The target was the flagellar secretion chaperone FliS from Bacillota: MDARGYQQYKQQSINSMTPGELLMLLYDELVKRSTLASIALEKQDWTTFEGALDRCIDIVNYLDETLDHKYPISHDLSRMYDYFTYELGRIKVGRNKKELERVRPMLADMRDAFRAAEKGGDASQEKQA

The starting antibody Fv (chains H: and L:, each numbered sequentially; target residues carry no prefix): VH: QVQLQESGPGLVKPSETLSLTCTVSGFSIEFYVLHWVRQAPGKGLEWLGVIRLGGPTDYNTPFTSRLTISVDTSKNQFSLKLSSVTAADTAVYYCARSYRKGLEHWGQGTLVTVSS VL: EIVLTQSPDFQSVTPKEKVTITCRASQSVLSYLHWYQQKPDQSPKLLIKHASTLLSGIPSRFSGSGSGTDFTLTINSLEAEDAATYYCQQSDNNSYTFGQGTKLEIK

A model of the two together, with the target as the first chain:
Amino acid sequence: MDARGYQQYKQQSINSMTPGELLMLLYDELVKRSTLASIALEKQDWTTFEGALDRCIDIVNYLDETLDHKYPISHDLSRMYDYFTYELGRIKVGRNKKELERVRPMLADMRDAFRAAEKGGDASQEKQA
Amino acid sequence: QVQLQESGPGLVKPSETLSLTCTVSGFSIEFYVLHWVRQAPGKGLEWLGVIRLGGPTDYNTPFTSRLTISVDTSKNQFSLKLSSVTAADTAVYYCARSYRKGLEHWGQGTLVTVSS
Amino acid sequence: EIVLTQSPDFQSVTPKEKVTITCRASQSVLSYLHWYQQKPDQSPKLLIKHASTLLSGIPSRFSGSGSGTDFTLTINSLEAEDAATYYCQQSDNNSYTFGQGTKLEIK
Repeated sequence: MDARGYQQYKQQSINSMTPGELLMLLYDELVKRSTLASIALEKQDWTTFEGALDRCIDIVNYLDETLDHKYPISHDLSRMYDYFTYELGRIKVGRNKKELERVRPMLADMRDAFRAAEKGGDASQEKQA
Repeated sequence: QVQLQESGPGLVKPSETLSLTCTVSGFSIEFYVLHWVRQAPGKGLEWLGVIRLGGPTDYNTPFTSRLTISVDTSKNQFSLKLSSVTAADTAVYYCARSYRKGLEHWGQGTLVTVSS
Repeated sequence: EIVLTQSPDFQSVTPKEKVTITCRASQSVLSYLHWYQQKPDQSPKLLIKHASTLLSGIPSRFSGSGSGTDFTLTINSLEAEDAATYYCQQSDNNSYTFGQGTKLEIK
């Protein structure tokens, strides 16, 4: 399969994902990139550090863009996403290790909370969401 | 740098379908939030709709029955089809990319005239 | 549907004066309100996002304020290059609607 065929196959796979599958992929990537930023900061690899944080910010912005404002929880989620993009931007400029290590667990906690909701610990409630 | 470029026919006959393509570069279309906006000559901006990867496609209410927005990631293109056009659909059509719900990147626009 | 109404529709202003443009939403959009500048024959340019956040590269004489239903764009000490049409745009309810525009001209 050449590069063009691979790109078409990849796109068809993404387009067929359920909203929950896509959100899980994005949350996992968010945490992964925040970990990469932490490693890069320790090594003073500023190119990788800034790129990883830029990617985190892009993912959070995309998550915000997918919110359905008909549901009241979307406003709480949007405020949380505003907080993360603000803090990640500030960390990128300031190169602040302490602040990065404060925010990274919060991103992981958000991913874990979403994962728990998707795994059917709420299976009896799945039809109500 | 993010760049968007509209293309398509400049003249469309009434009752036909207006079809436009926006070619994007400088970002991966995989995480896209892409819009169409139009502006009739001498008039204000009118939002048409948005397409999001994995999220809903939303259309401005007056256009819900006539408008289709789609994407082809292998070509880094997204498209607009507006059916059953009339002279009221004559406008400059823009594609744009949003970032935190503000439209930060715009194409240069393409004029489409609906005329017999 | 959320309707945005700008005021005034048109204003002729003297350089160095303060200009205020208002945008009123038919229902609360919280802080999901953005301001654009469009010069003749050009694409719109985003100036301010989320009511009050000035984009990088925009002169500090531009500022935004407000929340809920009432928003204001202020140009403090107008310059000749600020002659343009200004639009507000909301993005709160999965729609992106624009106000009708405010045209500023220099006397």

All structures and binding changes here were predicted by a computational model, not measured.

## Trial 1: H:R52W

H:R52W put tryptophan in place of a CDR-H2 arginine that only grazed target Y62 and E65. Incorporating it was predicted to reduce affinity, and the starting design remained the running best. The variant could not be placed on the target with confidence, so its contacts offered no explanation.

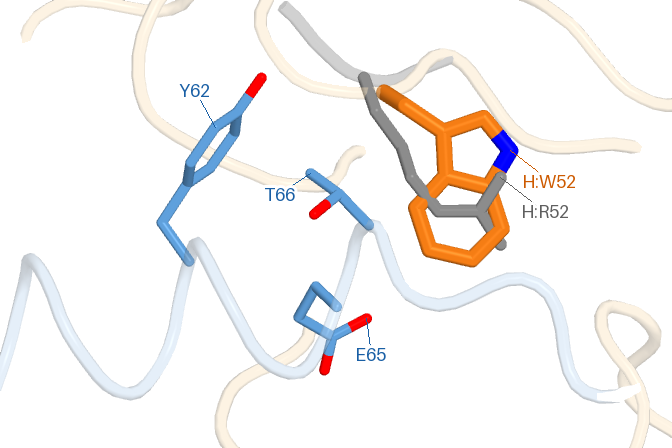
H:R52W, laid onto the earlier design's pose, with the old side chain gray, the new one orange and target Y62, E65 and T66 blue. Here and below, any dashes link polar atoms that lie close in one sampled model; the text follows the consensus of the predictions, so the two can differ.

## Trial 2: H:G54L/L:N94D

This pair changed a CDR-H2 glycine lying lightly against target L22 and Y62, and a CDR-L3 asparagine with no lasting contact. The variant came out at about parity in predicted affinity and was not kept. H:L54 packed against L22 and Y62, and its backbone hydrogen-bonded to Y62, while L:D94 found no partner. The added contact brought no evident net benefit.

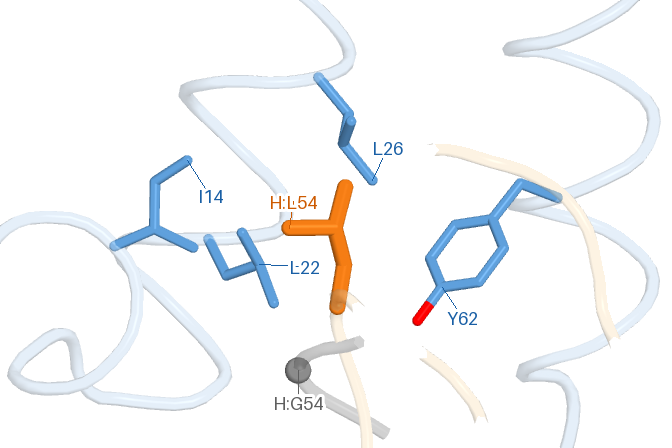
H:G54L with target I14, L22, L26 and Y62.

## Trial 3: H:Y32Q/H:Y99R

Two tyrosines were replaced. H:Y32 in CDR-H1 had brushed target Y62, and H:Y99 in CDR-H3 had packed against and hydrogen-bonded to N61. Introducing H:Y32Q/H:Y99R gave a large improvement in predicted binding, and the variant became the running best.

Both new residues reached target D58, H:Q32 through a hydrogen bond and H:R99 through a salt bridge. H:R99 also lay against N61 and made a backbone hydrogen bond to E65. Nearby, H:F31 gained contact with I14, H:R52 with Y62 and H:G54 with N15. Giving the acidic D58 polar partners plausibly helped, though neither mutation could be credited alone.

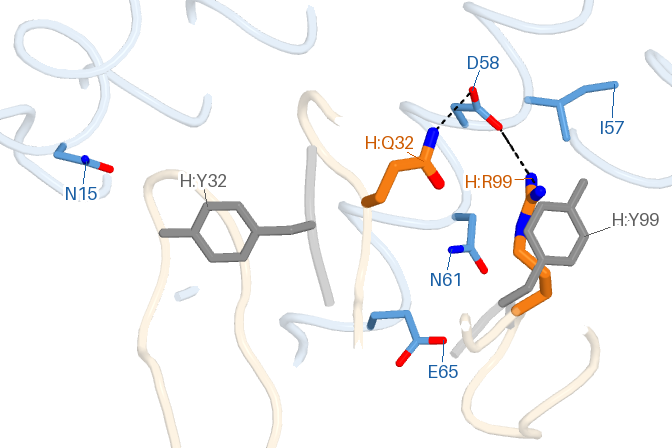
H:Y32Q/H:Y99R with target N15, I57, D58, N61 and E65.

## Trial 4: H:E30D/H:R52L

H:E30D shortened a CDR-H1 acid that formed salt bridges with target K10 and R55, and H:R52L replaced the arginine now resting on Y62. The model said the pair weakened the interface, so it was dropped. H:D30 kept both bridges and H:L52 still met Y62, but a salt bridge between H:R97 and D58 disappeared. The cost may have been indirect, since the mutated positions held on to their partners.

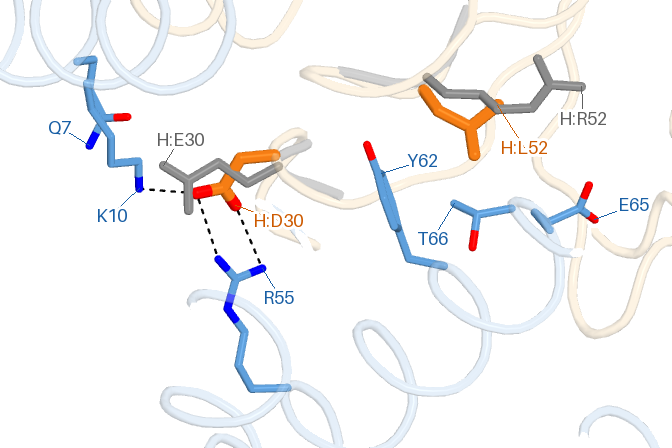
H:E30D/H:R52L with target Q7, K10, R55, Y62, E65 and T66.

## Trial 5: H:G54L

H:G54L was tried alone, at a glycine whose backbone now hydrogen-bonded to target N15. Incorporating it lowered predicted affinity, and the glycine stayed. The leucine packed against I14, L26 and Y62, and its backbone bonded to Y62 instead of N15. However, H:F31 lost its packing with I14 and Y62, and H:L53 lost its backbone bond to Y62. In this background, the leucine seemed to compete with its neighbors for the same surface.

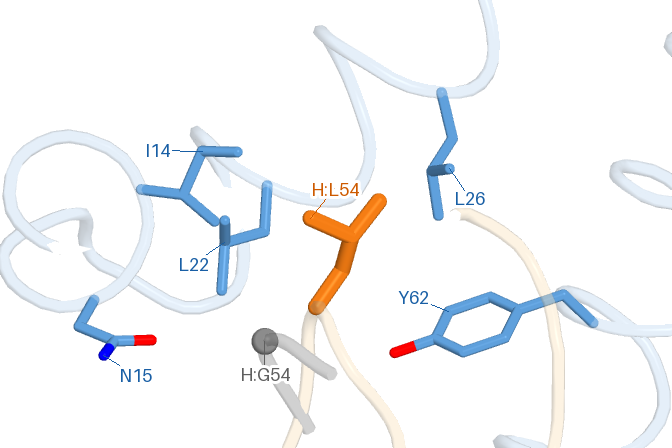
H:G54L with target I14, N15, L22, L26 and Y62.

## Trial 6: H:E30L/H:G54A

H:E30L removed the charge paired with target K10 and R55, while H:G54A added a methyl group to the glycine bonded to N15. The variant showed a large loss in predicted affinity and was discarded. H:A54 kept the N15 bond and touched I14 and L22, whereas H:L30 made no stable contact. The missing salt bridges were the likelier cause, although the alanine might also have restricted the loop.

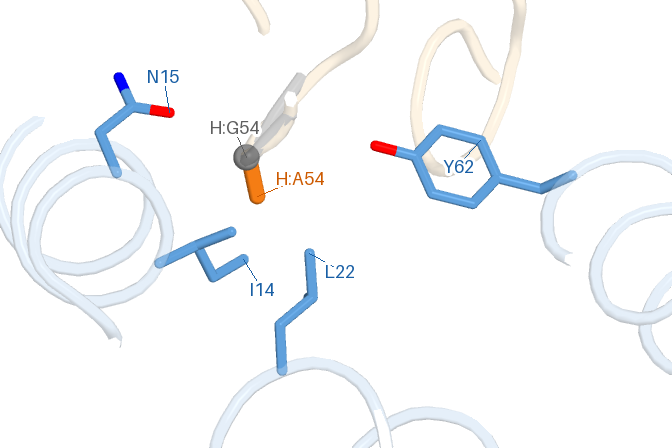
H:G54A with target I14, N15, L22 and Y62.

## Trial 7: L:Y32L/L:S91G

L:Y32 in CDR-L1 had packed against target H69 and H75 and hydrogen-bonded to the latter, while L:S91 in CDR-L3 had skimmed H69. Introducing L:Y32L/L:S91G brought a steep decline in predicted binding, and the running best stood. L:L32 retained only H69, L:G91 made no regular contact, and H:K101 traded its hydrogen bond to H69 for one to the E65 backbone. A looser hold on the histidines may have mattered, but the two mutations' shares could not be separated.

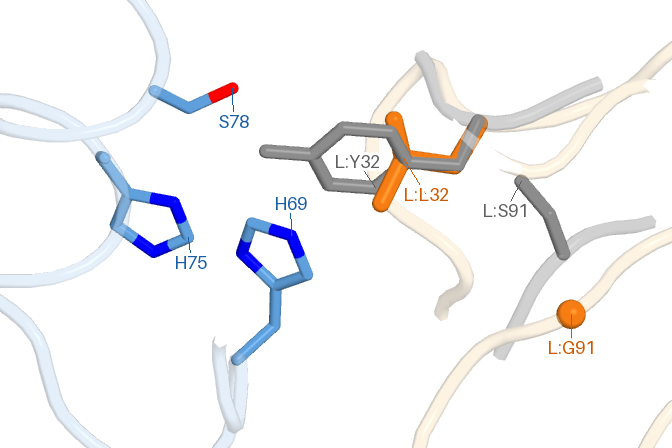
L:Y32L/L:S91G with target H69, H75 and S78.

## Trial 8: H:P56R

H:P56R replaced a CDR-H2 proline that had no consistent contact with the target. According to the model, the interface was about as strong as before, and the mutation was not adopted. The arginine hydrogen-bonded to the backbone of target M17 and leaned on L22. Meanwhile, H:F31 moved from I14 and Y62 to E29 and I59, and H:L53 from Q11 to L22. These gains and losses apparently cancelled.

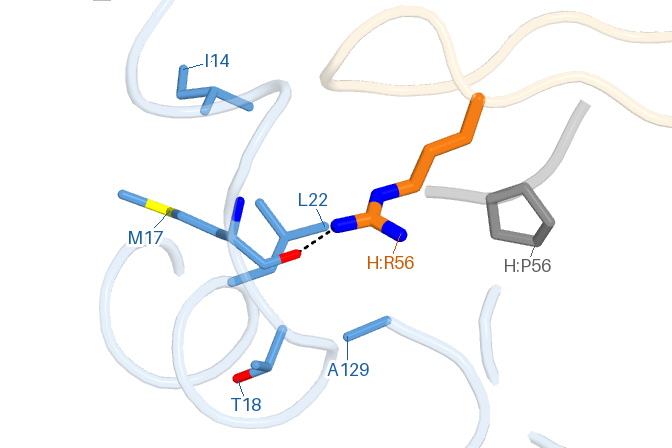
H:P56R with target I14, M17, T18, L22 and A129.

## Trial 9: H:E30S/L:Y32R

These mutations replaced the glutamate bridging target K10 and R55 and the tyrosine lying against H69 and H75. Incorporating both was predicted to reduce affinity sharply, so neither was kept. H:S30 scarcely reached R55, and L:R32 left the histidines for a hydrogen bond with S78. H:R52 gained a salt bridge to E65, but heavy-chain contacts with Q11 and N15 were lost. As in trial 6, removing the acid probably contributed.

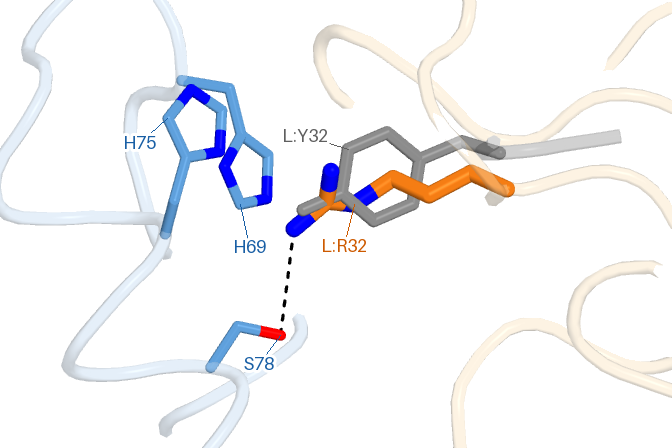
L:Y32R with target H69, H75 and S78.

## Trial 10: H:S98L/H:R99Y

In CDR-H3, H:S98L replaced a serine hydrogen-bonded to target E65 and, through its backbone, to N61. H:R99Y restored the starting tyrosine where arginine had bridged to D58. The variant was roughly level in predicted affinity, and the running best was unchanged.

H:L98 packed against E65 and H:Y99 against I57, while H:R52 gained a salt bridge to E65. These contacts may have offset the lost polar bonds. The result also suggested that H:R99 was not indispensable.

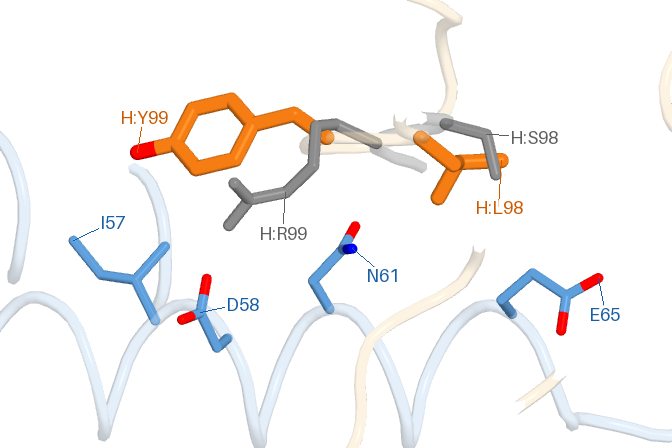
H:S98L/H:R99Y with target I57, D58, N61 and E65.

## Trial 11: H:R100K

H:R100K exchanged one positive side chain for another in CDR-H3. The arginine had formed a salt bridge with target D82 and backbone hydrogen bonds to N61 and E65. Introducing lysine improved predicted binding, and this variant became the running best.

H:K100 preserved those contacts and added a hydrogen bond to T85. L:Y32 gained one to H69, although heavy-chain backbone bonds to Q11 and N15 were lost. Lysine's compact charged tip may have fitted beside D82 more easily than arginine's broad guanidinium group.

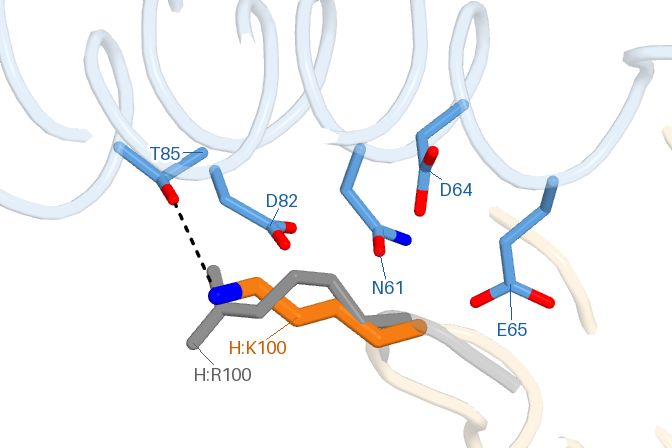
H:R100K with target N61, D64, E65, D82 and T85.

## Trial 12: H:G54L/L:Y32L

H:G54 now made only glancing contact with target I14, N15, L22 and Y62, while L:Y32 packed against and hydrogen-bonded to H69. The model indicated that leucine at both positions weakened the interface, and the pair was set aside. H:L54 again settled against I14, L26 and Y62 as H:L53 lost its backbone bond to Y62. L:L32 touched H69 without a hydrogen bond. The resemblance to trial 5 suggested competition within CDR-H2, though the light-chain mutation could have contributed.

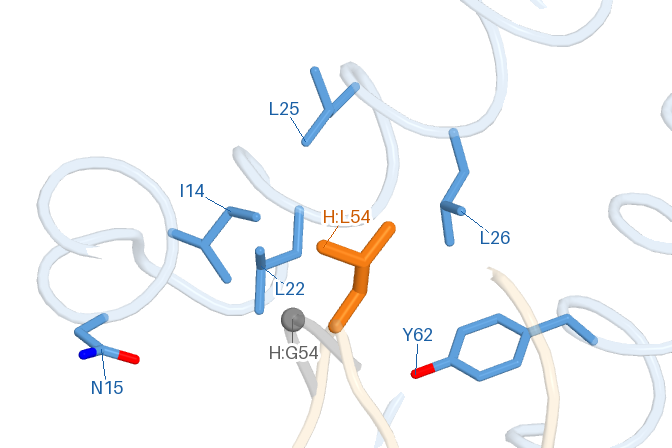
H:G54L with target I14, N15, L22, L25, L26 and Y62.

## Trial 13: H:E30K/H:F31M

H:E30K reversed the charge facing target R55, and H:F31M replaced a CDR-H1 ring nestled among L26, R55, I59 and Y62. The variant suffered a large predicted affinity loss and went no further. H:K30 hardly met R55, and H:M31 held only L26. Charge repulsion and the loss of a broad aromatic surface were both plausible causes.

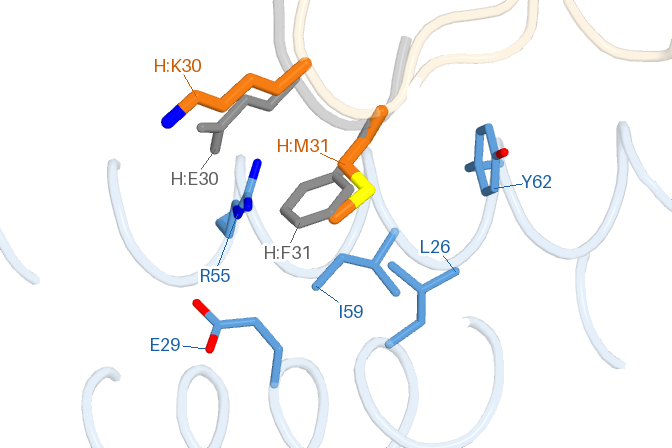
H:E30K/H:F31M with target L26, E29, R55, I59 and Y62.

## Trial 14: H:Q32Y/L:Y32L

H:Q32Y reverted the glutamine hydrogen-bonded to target D58, and L:Y32L replaced the tyrosine bonded to H69. Introducing them produced a severe decline in predicted binding, leaving the running best in place. H:Y32 merely brushed Y62, L:L32 kept its packing with H69, and the salt bridge from H:R97 to D58 was lost. Together with trial 3, this pointed to the value of glutamine beside D58, without isolating it.

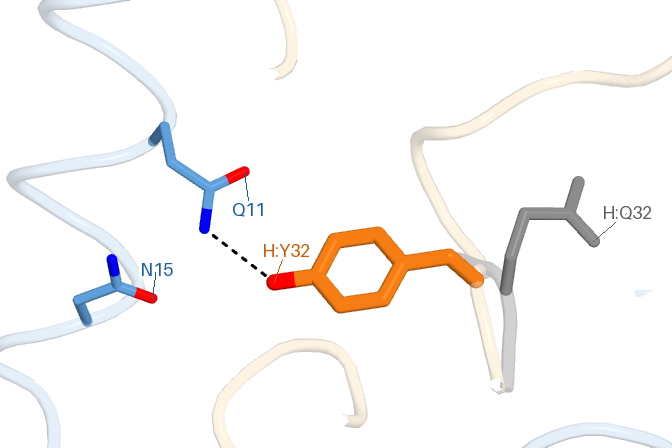
H:Q32Y with target Q11 and N15, the old binder laid onto the new pose.

## Trial 15: H:P56R/L:Y32L

This trial combined H:P56R, at the proline that lacked a target partner, with L:Y32L, at the tyrosine engaging target H69. Incorporating the pair was predicted to boost affinity, making it the running best.

H:R56 only grazed N15 and L22, and L:L32 simply rested on H69, but the binder shifted on the target. H:L53 gained packing with L26 and Y62, and H:F31 with D58, while some polar links vanished, including the bridge from H:R97 to D58. The benefit may have come from this reseating. It appeared to depend on context, since H:P56R had been neutral earlier and L:Y32L had accompanied losses.

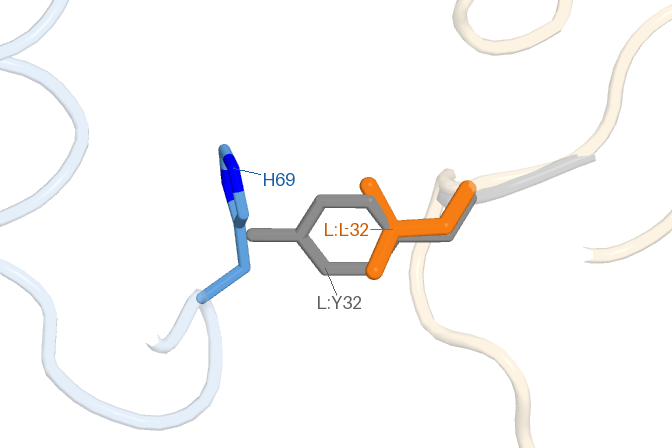
L:Y32L with target H69, the old binder laid onto the new pose.

## Trial 16: H:S98H

H:S98H enlarged the CDR-H3 serine that hydrogen-bonded to target E65. The model said it greatly weakened the interface, so the serine stayed. Histidine still bonded to E65 and also packed against it, but H:K100 lost its packing with D64 and its hydrogen bond to S78, and H:K101 lost its bond to the L67 backbone. Leucine had been tolerated here in trial 10's pair, so the rigid ring's effect on the loop seemed a likelier cause than size alone.

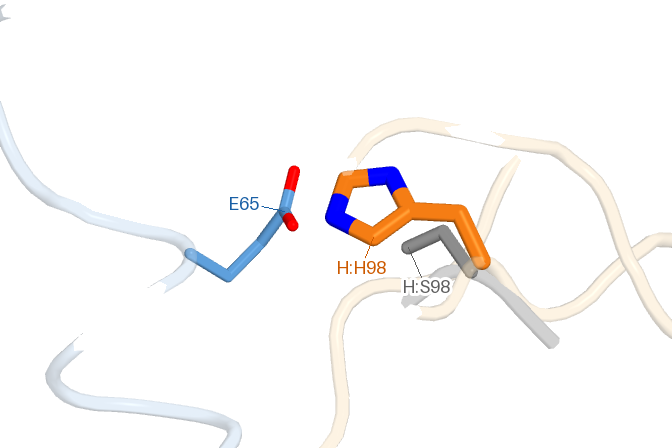
H:S98H with target E65.

## Trial 17: H:K100R

H:K100R restored arginine where lysine formed salt bridges with target D64 and D82 and hydrogen-bonded to S78. The variant showed a loss in predicted affinity, and lysine was retained. Arginine kept those interactions and added packing with D82 and a bond to the S78 backbone, so the contacts did not explain the result. It nevertheless agreed with the preference for lysine in trial 11.

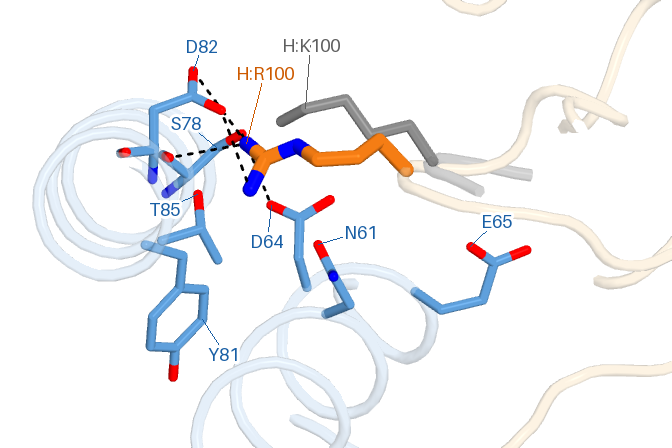
H:K100R with target N61, D64, E65, S78, Y81, D82 and T85.

## The design and its interface

The overall best design came from trial 15 and carried H:Y32Q/H:P56R/H:Y99R/H:R100K/L:Y32L. Its predicted binding was far better than the starting design's, and its interface was modelled with confidence.

Its sequence was: VH: QVQLQESGPGLVKPSETLSLTCTVSGFSIEFQVLHWVRQAPGKGLEWLGVIRLGGRTDYNTPFTSRLTISVDTSKNQFSLKLSSVTAADTAVYYCARSRKKGLEHWGQGTLVTVSS VL: EIVLTQSPDFQSVTPKEKVTITCRASQSVLSLLHWYQQKPDQSPKLLIKHASTLLSGIPSRFSGSGSGTDFTLTINSLEAEDAATYYCQQSDNNSYTFGQGTKLEIK

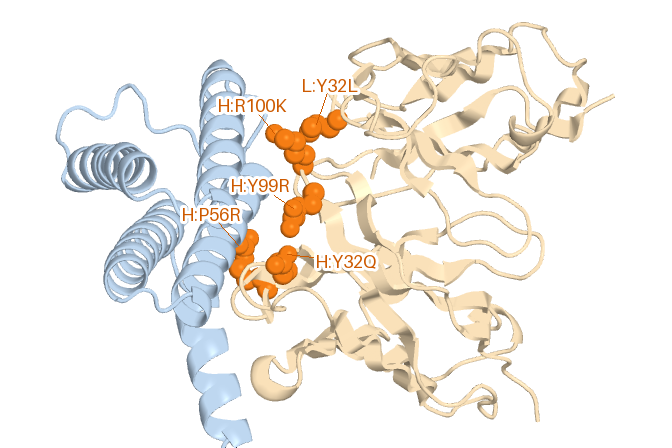
The whole final complex, with the target pale blue, the binder pale orange and side chains that differ from the start as orange spheres.

The predictions favored a binder that met the acidic helical surface of FliS with polar and positive side chains: glutamine at H:32 for target D58, serine at H:98 for E65, and lysine at H:100 for D64 and D82. H:R99 lay against N61, though it appeared replaceable, and H:K101 held E65 and the L67 backbone.

Beside these, they favored hydrophobic packing, with an aromatic H:F31 on target L26 and I59, H:L53 on L22, L26 and Y62, and H:V33 and H:R52 around Y62. On the light chain, L:L30 and L:L32 covered the loop at H69, although leucine at L:32 was favored only alongside H:P56R.

The predictions disfavored histidine at H:98 and arginine at H:100, and enlarging H:G54 never paid off. Every variant that replaced H:E30, H:F31, H:Q32 or H:R52 also fared worse, mostly in paired mutations, which argued for keeping them even though H:E30 was not among the final contacts. Extra contacts were a poor guide on their own, particularly when neighboring residues lost theirs.